Engineer: The target is a DUF3244 domain-containing protein from an unclassified Bacteroides, possibly just one domain of it.

Target sequence: MMKQILLMIGALFIYSLSFSMTQAPGKKIILKGGNTLIPSSSVQVTLDKDKTLTTTFNKDMDNVTITIKKQSGEVISIENMDAKEWDICPTNIPDYKEGEYIIEISTPDGELEGQF

Starting nanobody: QVQLQESGGGTVQPGGSLKLSCSAAPEFIRSTMDMGWFRQAPGQEREFVAGIYLSIDLTYYADSVKGRFTISRDNAMNAVYLQMNSVKAEDTAVYYCAAKLRTQGYVSRFDFDYWGQGTQVTVSS

Here is the predicted structure of the unmutated complex.
């Protein structure tokens, strides 16, 4: 009885995980910095399997600059925008190598940064 | 060139459920597409209902349908769905599927290039 209960619980847990992760959305990039005006939760940054880095805005944010660069300093892209909630900014990363990049998200109210 | 085809419209009672489908041709729905559902009632402007960014599997909803409608896709990327639950009279409209092929740089959540012909949903007592 205990073994069958554990198997059923385990199967339900695995099923729940599979159901939730049926098409994994990509790797979330941890953002540092921010403040009470621009908390790290203001944006979400994900790297998908096609090596496109997508910044998603969780609220309206004016005069945003997104800079993606290599840790060597080489700039890959710069985008400036007045963003609305649920808008996105995708950028493909050519010849991607894990750990070699920085994303900077700058506004008049503060800055957020992530490595990927 | 993307051609969108909606299906699943019809008549449903208040509080009931209905599932709409959207397929694309000649290209299959791809992870590089952004998809959405809009609706238009007679005499009203077309309004956003639900959207999905397929590449990051992120969904978002108009406040009027949040908690009642769910946008999803099948595993083979053949269709995008709108599950409509707890429907109300104000949900009566023609429902349109919309798509945008992903570009680089800033993308507005309501900026779509391709539209289906629409499917009628009628919520009637």
């Amino acid at each position: 009885m205990m073994k069958q209960i554990l198997l059923m619980i385990g199967a339900l847990f695995i099923y729940s995980l599979s159901f939730s992760m049926t098409q994994a959305p990509g790797k979330k990039i941890i953002l540092k910095g921010g403040n009470t005006l621009i908390p790290s939760s203001s944006v979400q940054v994900t790297l998908d399997k096609d090596k496109t880095l997508t910044t998603t805005f969780n609220k309206d944010m004016d005069n945003v600059t997104i800079t993606i660069k290599k840790q060597s300093g080489e700039v890959i892209s710069i985008e400036n925008m007045d963003a609305k909630e649920w808008d996105i900014c995708p950028t493909n990363i050519p010849d991607y190598k894990e750990g070699e990049y920085i994303i900077e998200i700058s506004t008049p109210d503060g800055e957020l940064e992530g490595q990927f | 060139q993307v051609q969108l085809q909606e299906s699943g419209g019809g008549t449903v009672q208040p509080g009931g459920s209905l599932k709409l489908s959207c397929s694309a041709a000649p290209e299959f729905i791809r992870s590089t597409m952004d998809m959405g559902w809009f609706r238009q009632a007679p005499g009203q402007e077309r309004e956003f209902v639900a959207g999905i960014y397929l590449s990051i599997d992120l969904t978002y909803y108009a406040d009027s349908v949040k908690g009642r409608f769910t946008i999803s896709r099948d595993n083979a990327m053949n269709a995008v769905y709108l599950q409509m639950n707890s429907v109300k009279a104000e949900d009566t409209a023609v429902y349109y599927c919309a798509a945008k092929l992903r570009t680089q740089g800033y993308v507005s959540r309501f900026d779509f290039d391709y539209w289906g012909q629409g499917t009628q949903v009628t919520v009637s007592s």

How does this design sit on the target?

Analyst: It binds, in the prediction, through CDR2 and CDR3. All structures and binding effects here are evaluated by computer modelling, with nothing measured. Numbering is sequential along each chain, without an antibody scheme.

CDR3 runs along a target strand, with binder Gly105 and Val107 forming backbone hydrogen bonds to target Pro90 and Ile88. Binder Gln104 meets target Thr91 and Asn92, while Tyr106 rests on target Met81, Ala83 and Asp87. Binder Arg109 hydrogen-bonds to target Glu85 and Asp87 and lies against Trp86.

In CDR2, Tyr53 touches target Trp86 and Ile88, Ile56 meets Thr54, Leu58 covers Thr56 and Trp86, and Tyr60 also leans on Trp86. This is our initial template, and any design that outperforms the template replaces it.

Engineer: What happens with Ile56→Lys/Tyr60→Phe/Gln104→Glu, across CDR2 and CDR3?

Analyst: It underperforms badly in silico, and no reliable pose emerges. The swaps put a positive charge where isoleucine meets target Thr54, remove a hydroxyl beside Trp86, and turn an amide that hydrogen-bonds to the backbone of Thr91 and Asn92 into an acid. A carboxylate cannot donate hydrogen bonds, which may matter, but the three effects are inseparable.

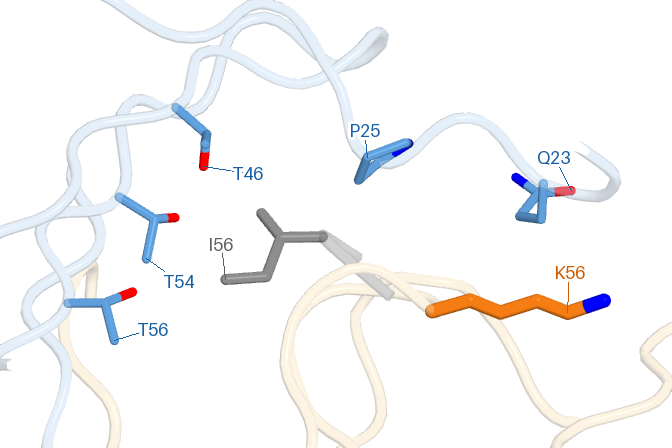
Ile56→Lys near target Thr46, Thr54 and Thr56, with the old side chain gray, the new one orange and target residues blue. Only one of the repeated predictions is pictured each time, with dashes for its possible hydrogen bonds; the discussion ignores those that don't recur across predictions.

Engineer: And Tyr53→Met/Tyr106→Ile/Val107→Met?

Analyst: This design also falls far below the template in silico, with no dependable pose. Binder Tyr53 hydrogen-bonds to the backbone of target Trp86, and Tyr106 to Asp87 and the backbone of Asp82. Both aromatic rings go, along with the compact valine against target Ile88. Losing so much shaped surface could explain the result, though no single swap can be blamed.

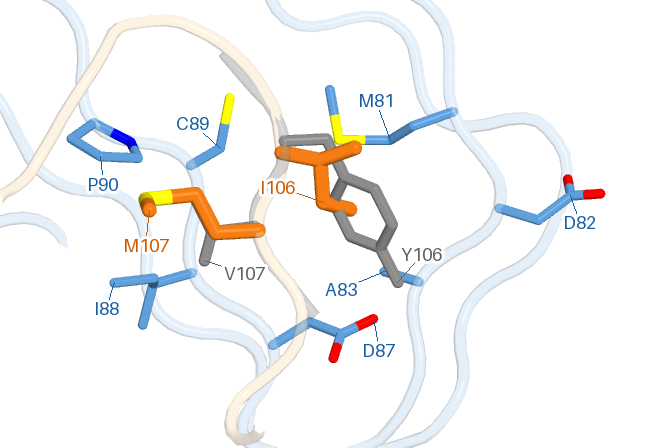
Tyr106→Ile and Val107→Met beside target Met81, Ala83, Asp87 and Ile88.

Engineer: What does Ser55→Arg do in CDR2?

Analyst: It outperforms the template by a wide margin in silico and becomes the new template. Serine only grazes target Pro25 and Asp48, and arginine only grazes Asp48, although the pose shifts. Those contacts don't explain the gain. One possibility is that a long, positive side chain suits the acidic patch around target Asp48 and Asp50.

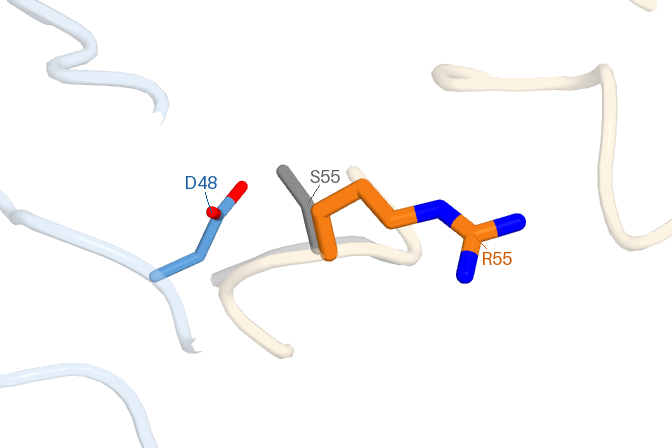
Ser55→Arg beside target Asp48.

Engineer: With Arg55 in place, how does Gly105→Leu/Tyr106→Leu/Arg109→Lys fare in CDR3?

Analyst: It underperforms heavily in silico, and its placement is uncertain. A bulky side chain arrives where glycine pairs with the backbone of target Pro90, and the ring over Met81 and Ala83 disappears. Lysine keeps the charge of Arg109 but lacks its flat guanidinium group, useful near target Glu85 and Trp86. Any of these could contribute.

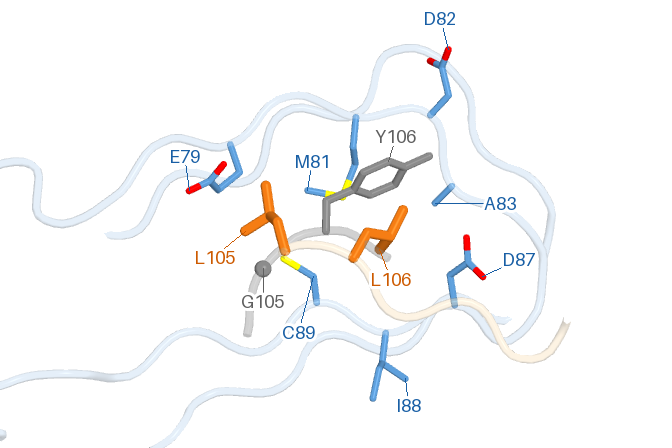
Gly105→Leu and Tyr106→Leu near target Glu79, Met81, Asp87 and Cys89.

Engineer: What about Gly105→Thr alone?

Analyst: That is enough to underperform severely in silico, again without a trustworthy pose. Threonine could in principle make the same backbone hydrogen bond to target Pro90. I infer that this close approach leaves little room for a branched side chain, or needs a backbone shape that glycine adopts more easily.

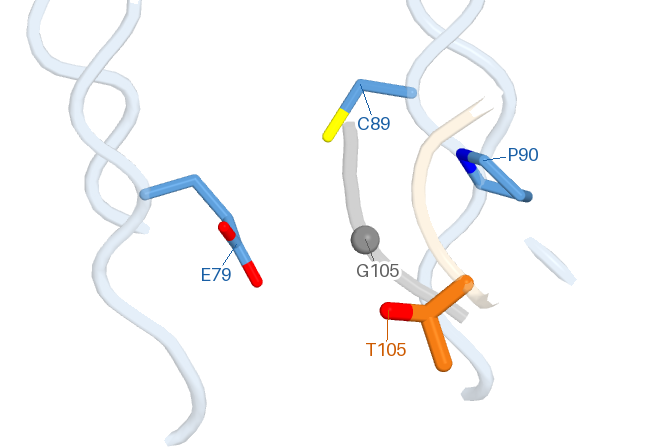
Gly105→Thr near target Glu79, Cys89 and Pro90.

Engineer: Back in CDR2, how does Leu58→Gln compare?

Analyst: It outperforms in silico and is carried forward. In the Arg55 template, leucine lies against target Thr56. Glutamine keeps that contact and adds hydrogen bonds to target Gln44 and Thr56, plausibly because its amide suits these polar strand residues. The pose also moves, and binder Met33 loses contact with target Ile88.

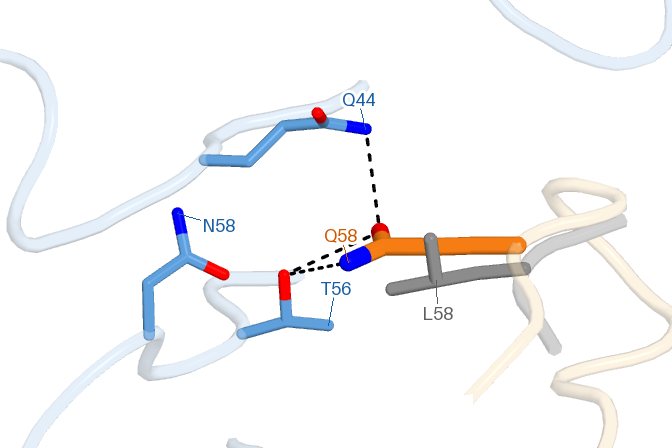
Leu58→Gln beside target Gln44, Thr56 and Asn58.

Engineer: Suppose we now revert with Arg55→Ser.

Analyst: The design underperforms sharply in silico, so Arg55 stays. Either residue makes only glancing contact with target Asp48, so direct contacts again offer little explanation. Still, the preference for arginine holds in both directions, consistent with attraction to the acidic patch.

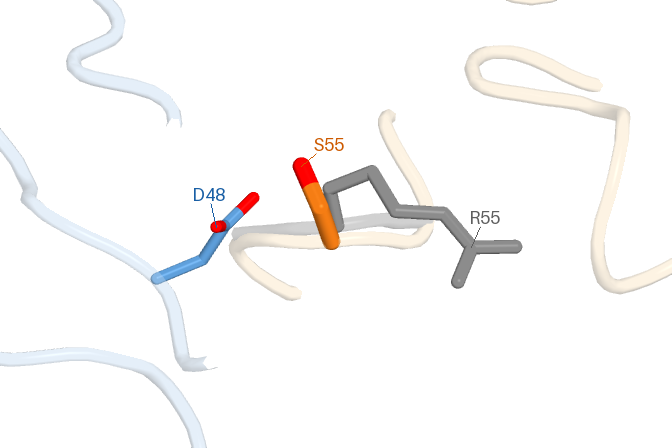
Arg55→Ser next to target Asp48.

Engineer: What about Tyr106→Gln in CDR3?

Analyst: In silico it underperforms by a large margin and yields no convincing pose. Glutamine can form hydrogen bonds, as tyrosine does with target Asp82 and Asp87, but it has no broad ring to lay over Met81 and Ala83. Polarity alone seems insufficient here.

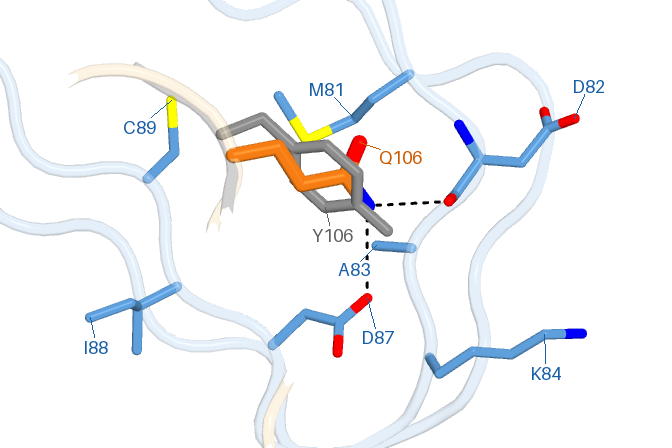
Tyr106→Gln among target Met81, Asp82, Ala83 and Asp87.

Engineer: And a small residue there, Tyr106→Ala?

Analyst: It greatly underperforms in silico too. Alanine still touches target Met81, but the contacts with Ala83 and Asp87 go, as do the hydrogen bonds. Binder Met33 regains target Ile88, which evidently doesn't compensate. A methyl group probably leaves too much of this site uncovered.

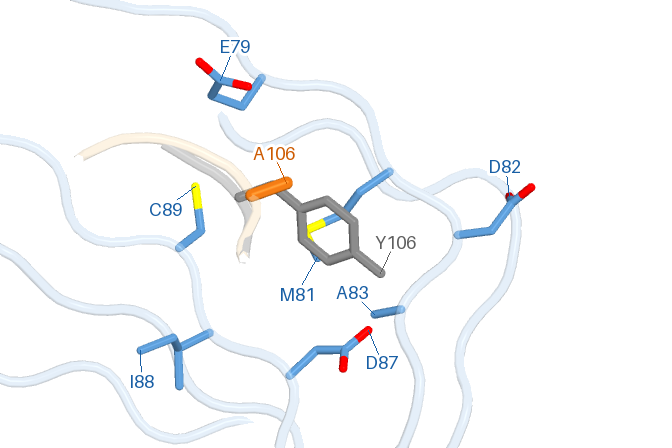
Tyr106→Ala near target Met81, Ala83 and Asp87.

Engineer: How does Arg55→Ser/Arg102→Pro/Tyr106→Phe turn out?

Analyst: It lands far behind the template in silico. Neither Ser55 nor Pro102 holds a steady target contact, and the salt bridge from binder Arg102 in CDR3 to target Asp50 is gone. Phe106 lies against target Phe57, Met81, Ala83 and Asp87, with a backbone hydrogen bond to Glu79. Elsewhere, binder Tyr53 and Gln58 stop resting on target Thr56, and Phe110 leaves Trp86, while Met33 gains Ile88.

Arg55→Ser is very costly by itself, so this result cannot tell us whether phenylalanine or proline does harm.

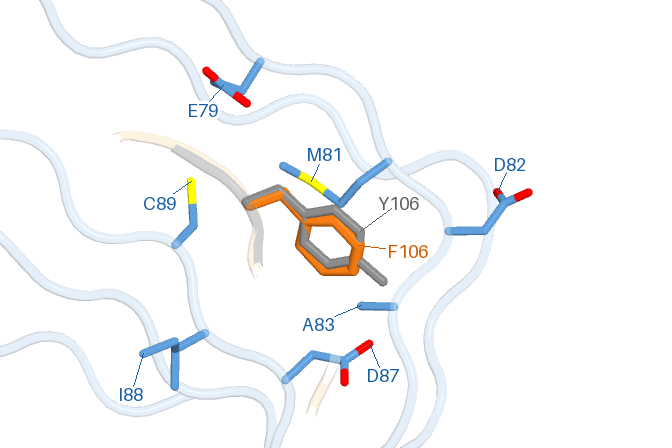
Tyr106→Phe near target Glu79, Met81, Ala83 and Asp87.

Engineer: What does Ile29→Val do in CDR1?

Analyst: It underperforms in silico. Neither residue keeps a steady contact with the target, so the interface doesn't explain the loss. Removing a methyl group might alter how the loop packs, but that is conjecture.

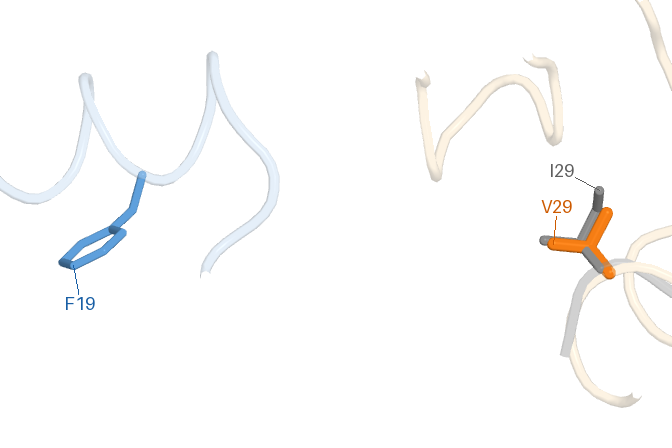
Ile29→Val with target Phe19.

Engineer: What about Asp34→Ser/Gln58→Ile/Gln104→Tyr, one swap in each CDR?

Analyst: This combination outperforms in silico and takes over as the template. Binder position 34 has no steady target contact before or after. Ile58 gives up glutamine's hydrogen bonds but lies against both target Thr56 and Trp86. Tyr104 loses the hydrogen bond to the backbone of target Asn92 and spreads from Thr91 and Asn92 onto Thr52 and Pro90.

Binder Tyr106 also gains a hydrogen bond to the backbone of target Lys84, while binder Met33, Phe48 and Tyr53 lose packing on target Pro90, Trp86 and Thr56, respectively. Broader nonpolar contact or the removal of an acid could help, but this design can't assign the credit.

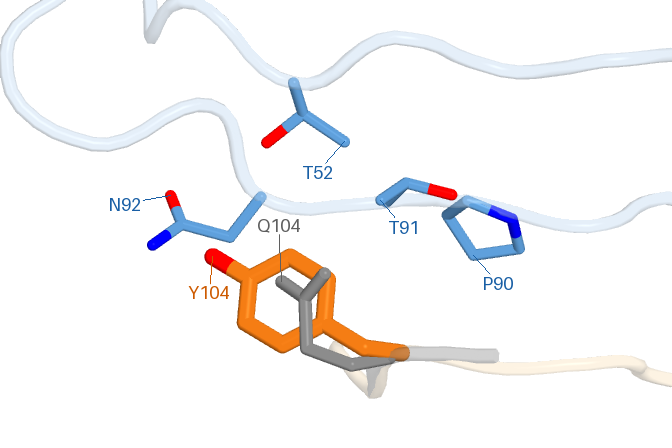
Gln104→Tyr beside target Thr52, Pro90, Thr91 and Asn92.

Engineer: From that template, how does Met33→Tyr/Ile58→Ser/Tyr104→Phe do?

Analyst: It underperforms dramatically in silico. In CDR1, Tyr33 settles against target Pro90, which methionine only brushes, and Phe104 keeps the same neighbours as tyrosine. Ser58, however, no longer holds target Thr56 or Trp86. Binder Arg102 also loses its salt bridge to target Asp50, although Val107 gains packing on Ile88. The losses are plausible causes, but no swap is isolated.

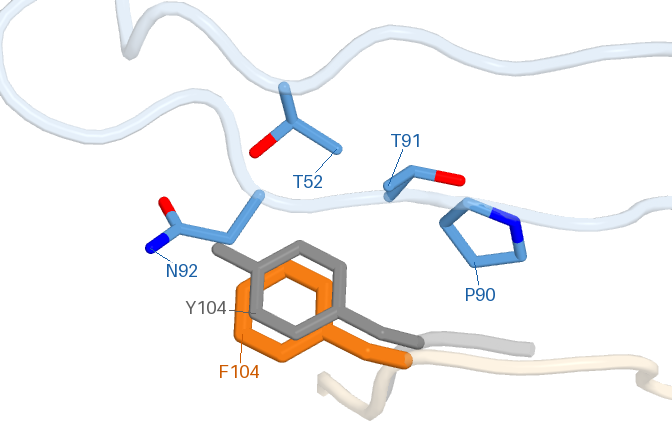
Tyr104→Phe against target Thr52, Pro90, Thr91 and Asn92.

Engineer: And Tyr106→Phe on its own?

Analyst: It matches the template in silico, near enough, and we keep tyrosine. Phenylalanine still covers target Met81, Ala83 and Asp87, but loses contact with Phe57 and the hydrogen bonds to Asp82, Lys84 and Asp87. Binder Arg109 picks up target Lys84. Given the results for glutamine and alanine on the earlier template, the ring appears to matter much more than its hydroxyl.

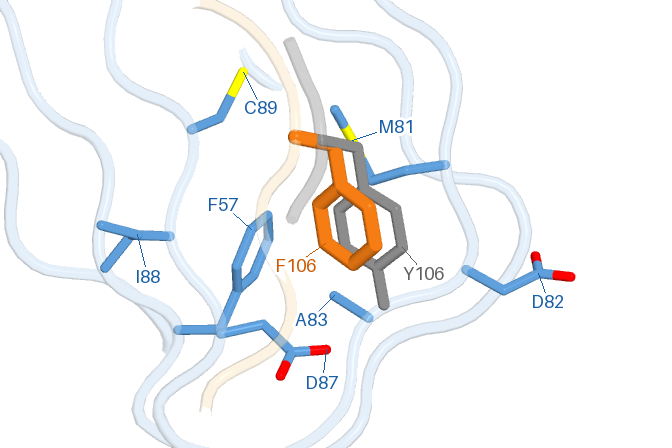
Tyr106→Phe among target Phe57, Met81, Ala83 and Asp87.

Engineer: What if we revert with Tyr104→Gln?

Analyst: Performance is about level in silico, so the template stands. Glutamine gives up target Thr52 and Pro90, keeps Thr91 and Asn92, and restores the hydrogen bond to the Asn92 backbone. Binder Tyr106 loses its bond to target Lys84. This suggests that the earlier triple swap owes its gain mainly to Asp34→Ser, Gln58→Ile or both.

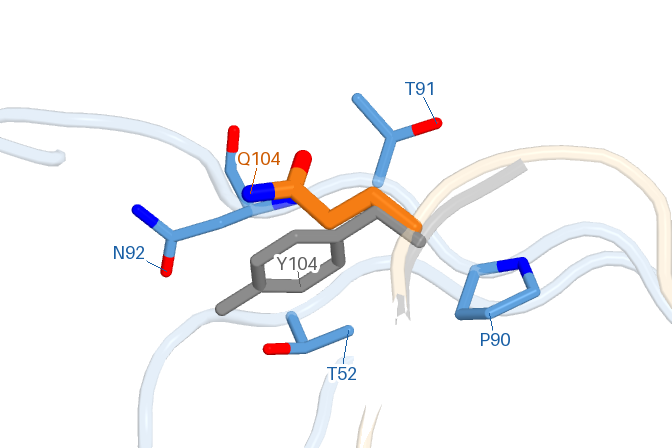
Tyr104→Gln near target Thr52, Pro90, Thr91 and Asn92.

Engineer: How about Arg55→Glu/Tyr60→Leu/Arg102→Glu?

Analyst: That design underperforms in silico. In the current template, both arginines form salt bridges with target Asp50, and Arg55 also rests on Asp48. Glu55 puts negative charge close to both aspartates, while Glu102 has no steady contact. Leu60 still touches target Trp86, as tyrosine does. The pose shifts, with binder Ile56 leaving target Thr46 and Thr54, and Ile58 leaving Thr56. Repulsion is a reasonable inference, though the leucine may contribute too.

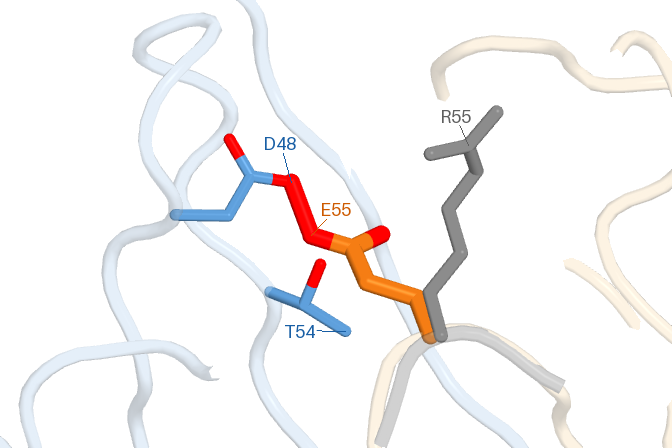
Arg55→Glu near target Asp48 and Thr54.

Engineer: What does Tyr104→Asn do?

Analyst: In silico it neither outperforms nor underperforms appreciably, and Tyr104 stays. Asparagine touches target Thr91 and hydrogen-bonds to the backbone of Asn92, giving up the ring's wider coverage. Binder Tyr106 again loses its bond to target Lys84. This site seems to accept either an amide's hydrogen bond or an aromatic ring's packing.

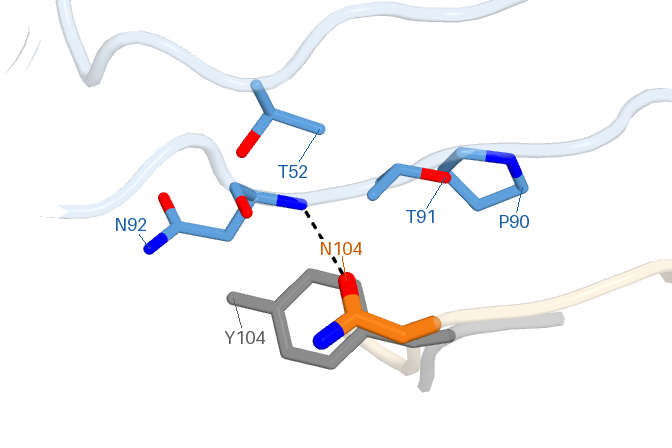
Tyr104→Asn beside target Thr52, Pro90, Thr91 and Asn92.

Engineer: And Ile56→Leu in CDR2?

Analyst: It ties with the template in silico, more or less, and isn't adopted. Both residues lie against target Thr46 and Thr54. They have the same size and nonpolar character, so the position of the branch seems unimportant.

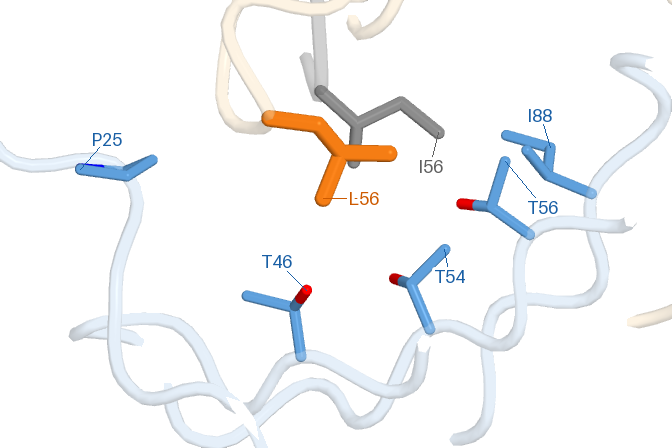
Ile56→Leu near target Thr46, Thr54 and Thr56.

Engineer: Which design comes out best overall?

Analyst: The template carrying Asp34→Ser/Ser55→Arg/Leu58→Ile/Gln104→Tyr relative to the start. It far outperforms the starting design in silico, and its interface is predicted with confidence.

Final sequence: QVQLQESGGGTVQPGGSLKLSCSAAPEFIRSTMSMGWFRQAPGQEREFVAGIYLRIDITYYADSVKGRFTISRDNAMNAVYLQMNSVKAEDTAVYYCAAKLRTYGYVSRFDFDYWGQGTQVTVSS

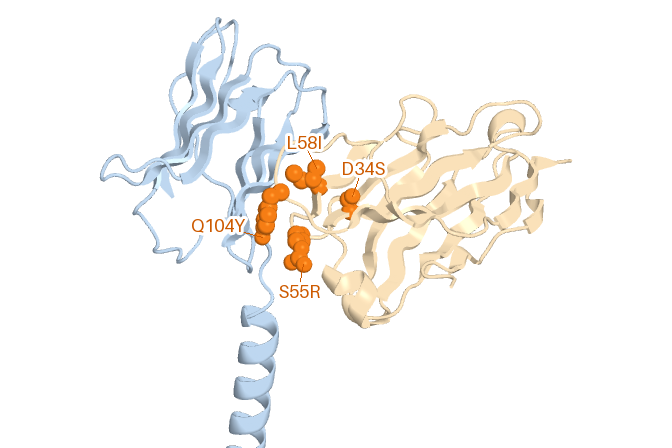
The whole final complex, with the target pale blue, the binder pale orange and side chains that differ from the start as orange spheres.

Engineer: So what does this target want from a binder?

Analyst: The predictions favor a CDR3 that pairs with the target backbone at Ile88 and Pro90, with glycine at binder position 105 and an aromatic ring at 106 over target Met81, Ala83 and Asp87. They also favor positive charge facing target Asp48 and Asp50. The evidence is strongest for binder Arg55, while Arg102 is only changed in combinations.

On the target's threonine-rich strands, isoleucine or leucine suits binder position 56. At 58, glutamine beats leucine, and isoleucine features in the best design alongside Ser34. Binder Tyr53, Tyr60, Val107 and Arg109 complete the interface around target Trp86 to Ile88, though none is tested alone. Position 104 is tolerant, accepting tyrosine, glutamine or asparagine.

The predictions argue against threonine at binder position 105, losing the ring at 106, serine at 55 and shortening Ile29 to valine. Less certainly, because the evidence comes from combined swaps, they disfavor serine at 58 and acids facing the target's aspartate patch.